# Mutating a minibinder against a mycobacterial serine/threonine kinase

The target was a serine/threonine protein kinase from Mycobacterium, possibly a single domain of it. Its binding site combined a face of β-strands with neighbouring helical and loop residues.

Target sequence: MVAVAACGGAAVLSSTANSAAAPSGKLMEMLPPGFSSANCVEKQASGPAVERVTCDQNSDTSGPSYALFLLYANSSDLASEFKTGPAAGGYKVSSTCPGGKGSPADWSEGSSQTAGQVECAVSSEGYPTVIWSDTSKLRVGVLEGKGQTIDSLFKWWSEKA

Starting binder sequence: QLSGFSSFLMARLVRQFRERVAEGNGTFREVFERLVRENADALSFLDEDQFDAFRRFFRDEYADVRAQ

In silico complex, binder last:
Amino acid sequence: MVAVAACGGAAVLSSTANSAAAPSGKLMEMLPPGFSSANCVEKQASGPAVERVTCDQNSDTSGPSYALFLLYANSSDLASEFKTGPAAGGYKVSSTCPGGKGSPADWSEGSSQTAGQVECAVSSEGYPTVIWSDTSKLRVGVLEGKGQTIDSLFKWWSEKA
Amino acid sequence: QLSGFSSFLMARLVRQFRERVAEGNGTFREVFERLVRENADALSFLDEDQFDAFRRFFRDEYADVRAQ
């Protein structure tokens, strides 16, 4: 019998390292512009993430068509998931981003201090994708731009995320 | 191998599953078996107990989609 082994069996959804705590709502409060409870839902967390939010089309119709946000308990889990998680999620990470930038590359927000890393990718459906980490928020974000170019999506990310 | 489930992998699987449920009128069993078949390599390390837990998780997802 797998009585609650969903919680105990390694690799199960409630999986190994995570406490199955009720979501705190922190992730819903830190979404980029155009994402809110109107187009995003909090999902049951699984794996090392402690909260998960998925979003439909951004309120800006030229913005991302889909977003995924994952909140982690610590910077170690964040870094590990950013490194290997995109491939596990079916994303093919590119070696460059628009403007001659590397992928992944450090990013910062108005300061000299690195805020996290950002990378460009292609989804399993072939959609342009931007994936980034924000260390102070313990958050990874994924943006897809169905029907867009990576140039357009990366510009949106750089201006709005 | 018990420690290998990425939150990205689970997000992908949930998204695929919910889309399949929404696009058709398949039973839970039909949609779940399709999900497993389409992702066999990613799921190959699950033992029987883990697979049962995985199946149970998606039964709840199925019910959630149908309730909407």
């Amino acid at each position: 019998m797998v009585a609650v082994a969903a919680c105990g069996g390694a690799a199960v959804l409630s999986s190994t390292a995570n406490s199955a705590a009720a979501p705190s709502g922190k992730l819903m409060e830190m979404l980029p512009p155009g994402f809110s409870s109107a187009n995003c839902v909090e999902k049951q967390a699984s794996g090392p993430a402690v909260e998960r939010v998925t979003c439909d089309q951004n309120s800006d119709t030229s913005g991302p068509s889909y977003a995924l946000f994952l909140l982690y308990a610590n910077s170690s889990d964040l870094a590990s998931e950013f490194k290997t998680g995109p491939a596990a999620g079916g994303y093919k990470v590119s070696s460059t981003c628009p403007g001659g930038k590397g992928s992944p590359a450090d990013w910062s927000e108005g300061s000299s201090q690195t805020a996290g890393q950002v990378e460009c990718a292609v989804s399993s459906e072939g959609y342009p994708t931007v994936i980034w980490s924000d260390t102070s928020k313990l958050r990874v974000g994924v943006l897809e731009g169905k029907g867009q170019t990576i140039d357009s999506l990366f510009k949106w990310w750089s201006e709005k995320a | 191998q018990l420690s290998g489930f990425s939150s990205f992998l689970m997000a992908r699987l949930v998204r695929q599953f919910r889309e399949r449920v929404a696009e058709g009128n398949g039973t839970f069993r039909e949609v779940f078996e399709r999900l497993v078949r389409e992702n066999a390599d990613a799921l190959s390390f699950l033992d029987e107990d883990q697979f049962d837990a995985f199946r149970r998780f998606f039964r709840d997802e199925y019910a959630d989609v149908r309730a909407q």

The target's strands offered hydrophobic L68, L70, V140 and V142, along with charged R52 and E144. Its helical portion supplied E81, G85, P86, A88 and G89, and a loop contributed K43 through G47. The 68-residue binder met this site mainly through its first helix. Every structure and binding effect described here was computed rather than measured.

## L to I at position 2

This variant was predicted to bind on par with the starting design. The pose shifted, but neither side chain made a steady target contact from this binder loop. Leucine stayed.

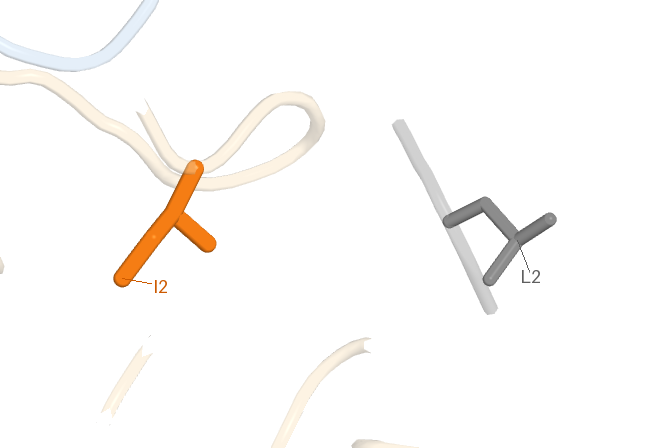
L to I at position 2, with the old binder laid onto the new pose, the old side chain gray and the new orange; target residues, blue elsewhere, are too distant to appear. In every panel, a dashed line is a polar contact in that particular model; the description keeps to bonds found in a majority of the models.

## S to A at position 6

This mutation impaired predicted binding. The binder's S6 had hydrogen-bonded to target E81, whereas alanine, lacking a hydroxyl, only grazed target A88 and G89 in a different pose. The bond may have helped orient the starting binder, and serine was retained.

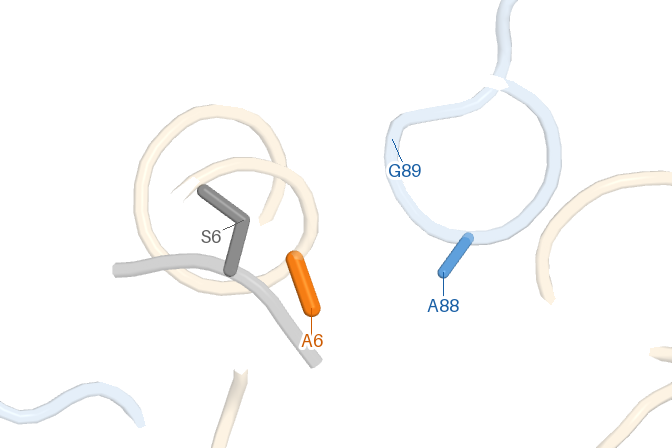
S to A at position 6 with target A88 and G89, the old binder laid onto the new pose.

## R to D at position 56

With this mutation, modelled binding held steady. The arginine, in the binder's third helix, had only brushed target V2, and aspartate found no lasting partner. The charge reversal was not kept.

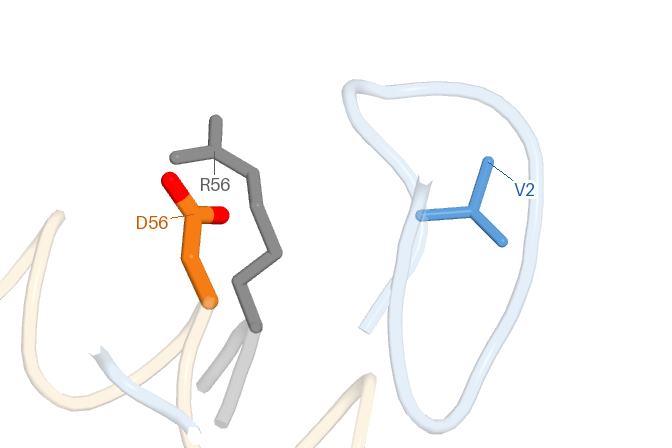
R to D at position 56 with target V2.

## R to K at position 12 and R to N at position 56

The pair made for an essentially unchanged binder in the prediction. Although the pose shifted, lysine rested against target G89 as arginine had, and position 56 gave up only its marginal contact with target V2. Neither mutation was carried forward.

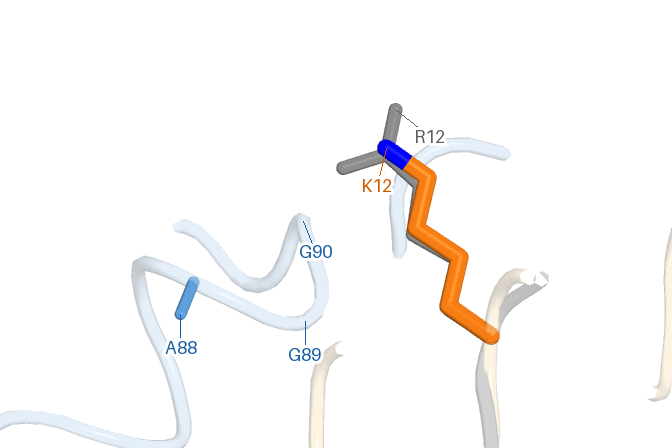
R to K at position 12 with target A88, G89 and G90.

## F to K at position 5

This mutation was expected to leave binding about the same. Both side chains sat at the fringe of target G47 and P48. The pose shifted and binder F57 came away from target Q44 without evident cost. Phenylalanine stayed.

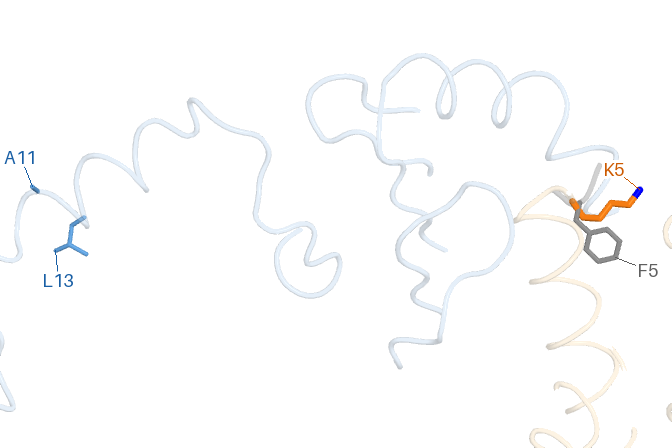
F to K at position 5 with target A11 and L13.

## R to N at position 15

This variant was predicted to bind more weakly than the best design so far. From the first helix, arginine had lain against target Y66 and formed a salt bridge with target E144. The shorter, neutral asparagine hydrogen-bonded to Y66 in a shifted pose, which apparently did not make up for the lost charge pair. Arginine was retained.

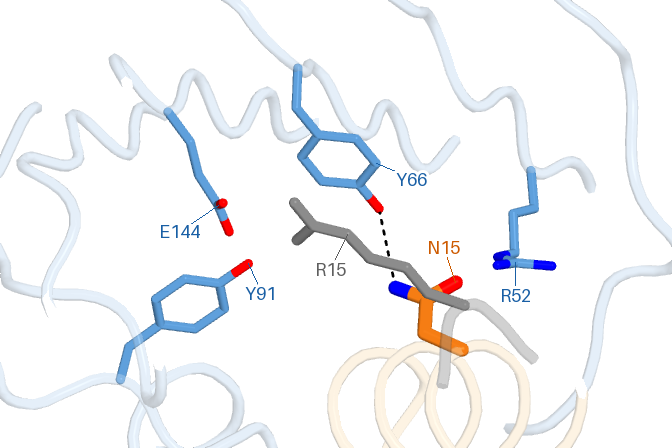
R to N at position 15 with target R52, Y66, Y91 and E144.

## L to A at position 9 and A to T at position 11

Together these mutations improved predicted binding. Alanine at position 9 still reached target A88. Threonine, which carries both a methyl and a hydroxyl, preserved position 11's packing against target L68 and added a hydrogen bond to target R52.

As the pose shifted, binder L2 and F5 gained backbone hydrogen bonds to target G47, and F5 another to target S46. Binder S7 lost its bonds to target A49 and E81, and binder F8 also left E81. The threonine bond is a plausible contributor, but neither mutation was tested alone. Both were carried forward.

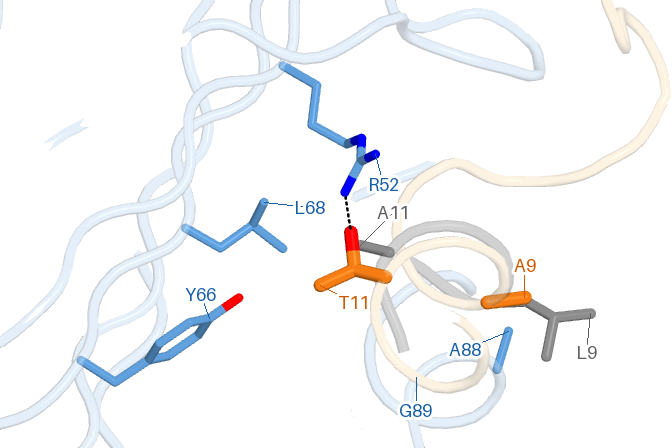
A to T at position 11 and L to A at position 9 with target R52, Y66, L68, A88 and G89.

## L to F at position 2

With phenylalanine here, computed binding stayed level. The backbone bond to target G47 persisted, the ring settled against target S46, and binder Q1 reached target A45. The extra contact brought no clear benefit, so leucine remained.

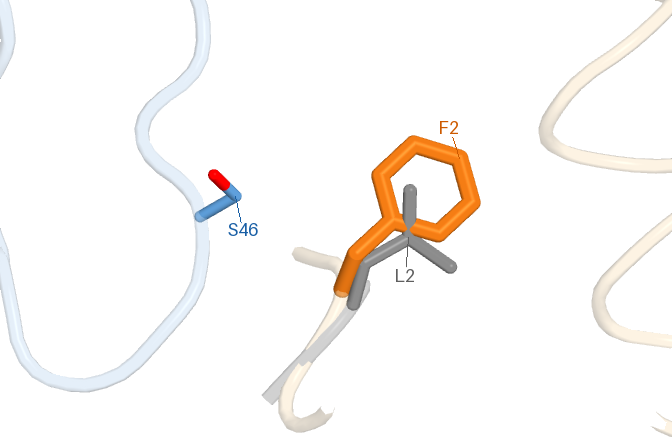
L to F at position 2 with target S46.

## F to S at position 8, A to V at 9, R to M at 15 and E to Q at 61

These mutations made for a far worse predicted binder, with no reliable pose. Binder F8 had nestled among target L70, G85, P86, V140 and V142, a surface that small, polar serine would cover poorly. Neutral residues at 15 and 61 also ruled out their salt bridges with target E144 and K43, while valine added bulk beside target A88. The blame could not be apportioned, and all were dropped.

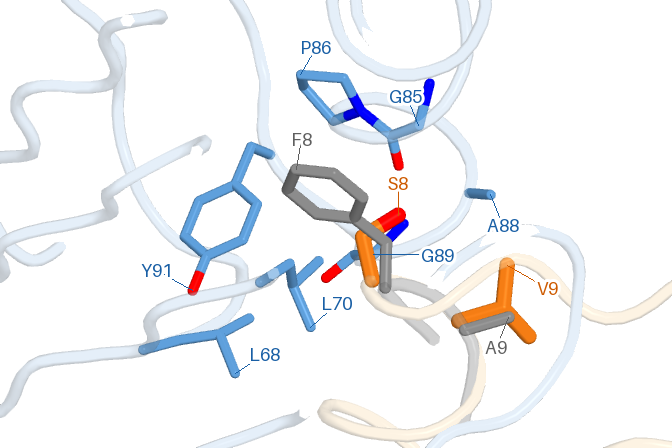
F to S at position 8 and A to V at position 9, laid onto the earlier pose, with target residues including L70, G85, P86 and A88.

## E to D at position 61

This mutation was expected to weaken binding. Glutamate, in the third helix, had formed a salt bridge with target K43, but aspartate held no steady contact. Since the charge was unchanged, the loss probably reflected a side chain one methylene too short. Glutamate stayed.

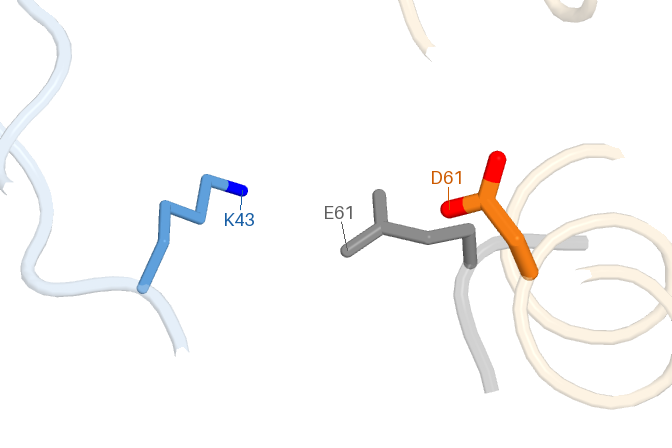
E to D at position 61 with target K43.

## F to W at position 5, S to F at 6, S to N at 7 and R to Q at 15

This variant was predicted to bind far more weakly, and could not be placed with confidence. Binder F5 and S7 had hydrogen-bonded to the target loop around S46, binder S6 to target E81, and binder R15 had paired with target E144. Crowding at the loop and loss of the salt bridge may both have mattered. None of the mutations was kept.

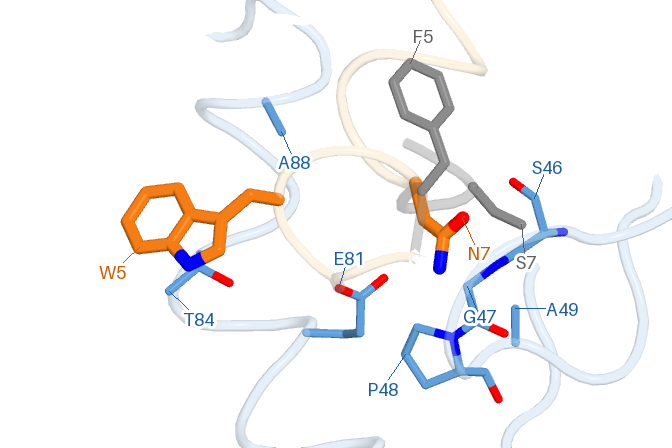
F to W at position 5 and S to N at position 7, laid onto the earlier pose, with target residues including S46, G47, A49 and E81.

## M to L at position 10

This mutation improved modelled binding. Methionine had only skimmed target S46 and R52, whereas leucine packed against S46, with a small rearrangement of binder S7's hydrogen bonds. The branched, less flexible side chain may have seated better against this loop. It was carried forward.

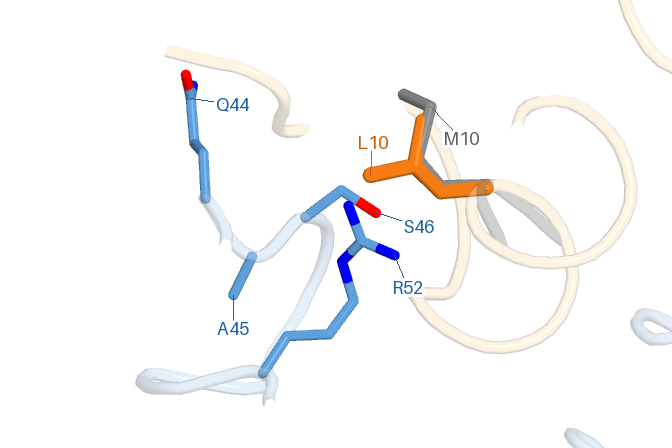
M to L at position 10 with target Q44, A45, S46 and R52.

## R to Q at position 12

Introducing glutamine left predicted binding steady. It kept the packing against target G89 and traded arginine's hydrogen bond with the backbone of target A88 for one with target S124. Arginine remained.

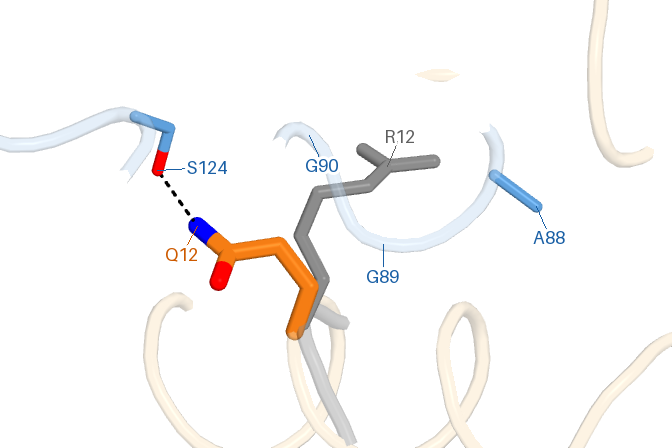
R to Q at position 12 with target A88, G89, G90 and S124.

## R to N at position 12

Asparagine made for much the same binder in the model. It touched target G89 without replacing the bond to target A88, suggesting that this bond contributed little. The mutation was not adopted.

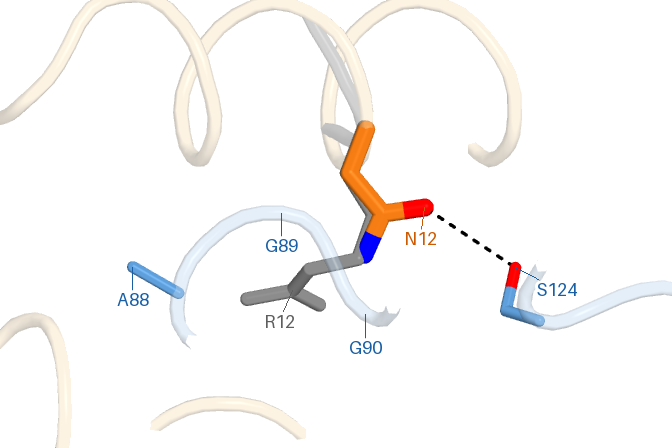
R to N at position 12 with target A88, G89, G90 and S124.

## F to N at position 8

This mutation was expected to make binding far weaker, and no dependable pose emerged. A small polar amide replaced the ring that had covered target L70, G85, P86, V140 and V142. Made alone, the change pointed to position 8 as a hydrophobic anchor. It was discarded.

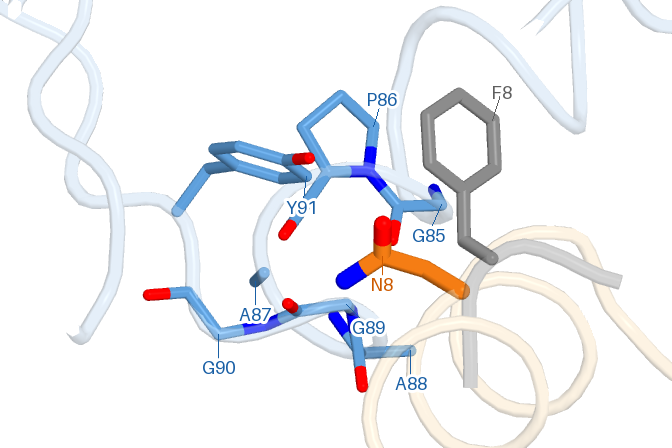
F to N at position 8, laid onto the earlier pose, with target G85 through Y91.

## F to L at position 5

This variant was predicted to bind more strongly than the best design so far. Leucine made the same backbone hydrogen bonds to target S46 and G47, so the contacts did not explain the gain. It was carried forward.

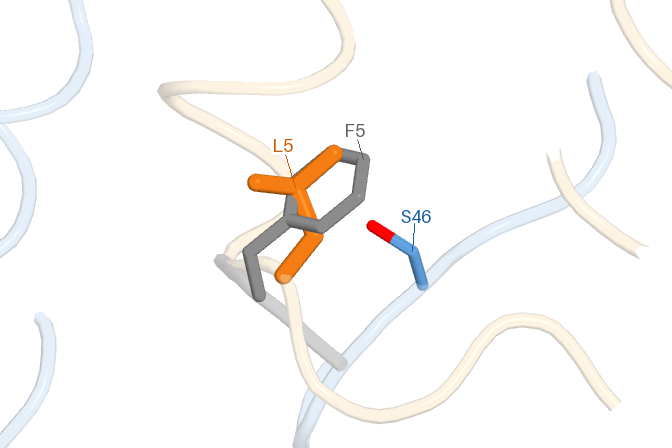
F to L at position 5 with target S46.

## L to I at position 2, S to R at 3, F to W at 8 and F to I at 57

This combination improved predicted binding. Tryptophan kept phenylalanine's packing partners, extended to target A88 and Y91, and hydrogen-bonded to target Y72 and E81. Its larger ring, bearing a polar NH, plausibly suited a hydrophobic surface with polar neighbours.

Binder I2 still held target S46 and G47 but no longer Q44, binder R3 stayed marginal, and binder I57 kept the contact with target Q44. Binder S6 lost its bond to target E81, binder A9 left target A88, and binder S7 rearranged its bonds to target S46. Position 8 changed most visibly, but its contribution was not isolated. All four mutations were kept.

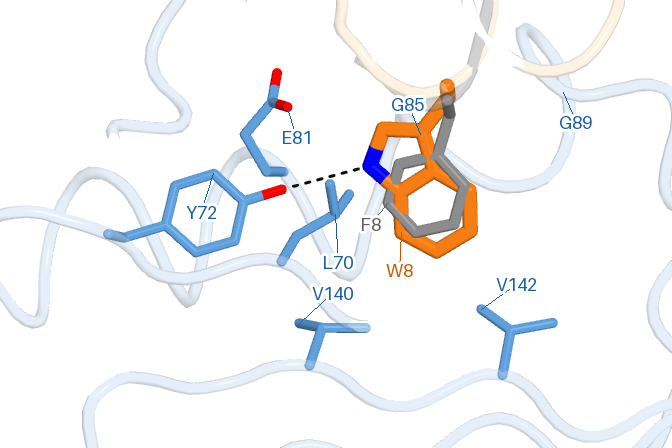
F to W at position 8 with target L70, Y72, E81, G85, G89, V140 and V142.

## The resulting design

That last variant was the best overall and was predicted to bind far better than the start, with a confidently modelled interface. Its new residues were I2, R3, L5, W8, A9, L10, T11 and I57.

Final binder sequence: QIRGLSSWALTRLVRQFRERVAEGNGTFREVFERLVRENADALSFLDEDQFDAFRRIFRDEYADVRAQ

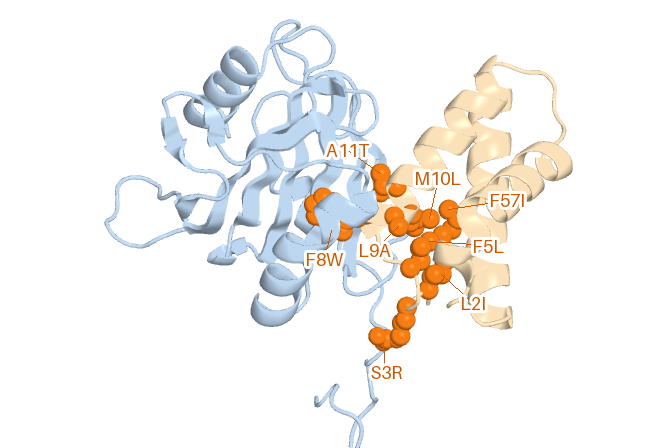
The final complex, with the target pale blue, the binder pale orange and side chains that differ from the start as orange spheres.

## What this target wants from a binder

The predictions favor a large aromatic residue at binder position 8, over target L70, V140 and V142. They also favor long, charged side chains that reach their partners: arginine at 15 for target E144 and glutamate at 61 for target K43. The best designs held the target's S46 and G47 through backbone hydrogen bonds, with serines at binder positions 6 and 7. Leucine was preferred at 5 and 10, and threonine at 11, introduced with alanine at 9, engaged both target L68 and R52.

Binder positions 2, 12 and 56 tolerated the substitutions tried. The changes to avoid, according to the predictions, are a small polar residue at 8, alanine at 6, a short neutral residue at 15 and a shortened acid at 61.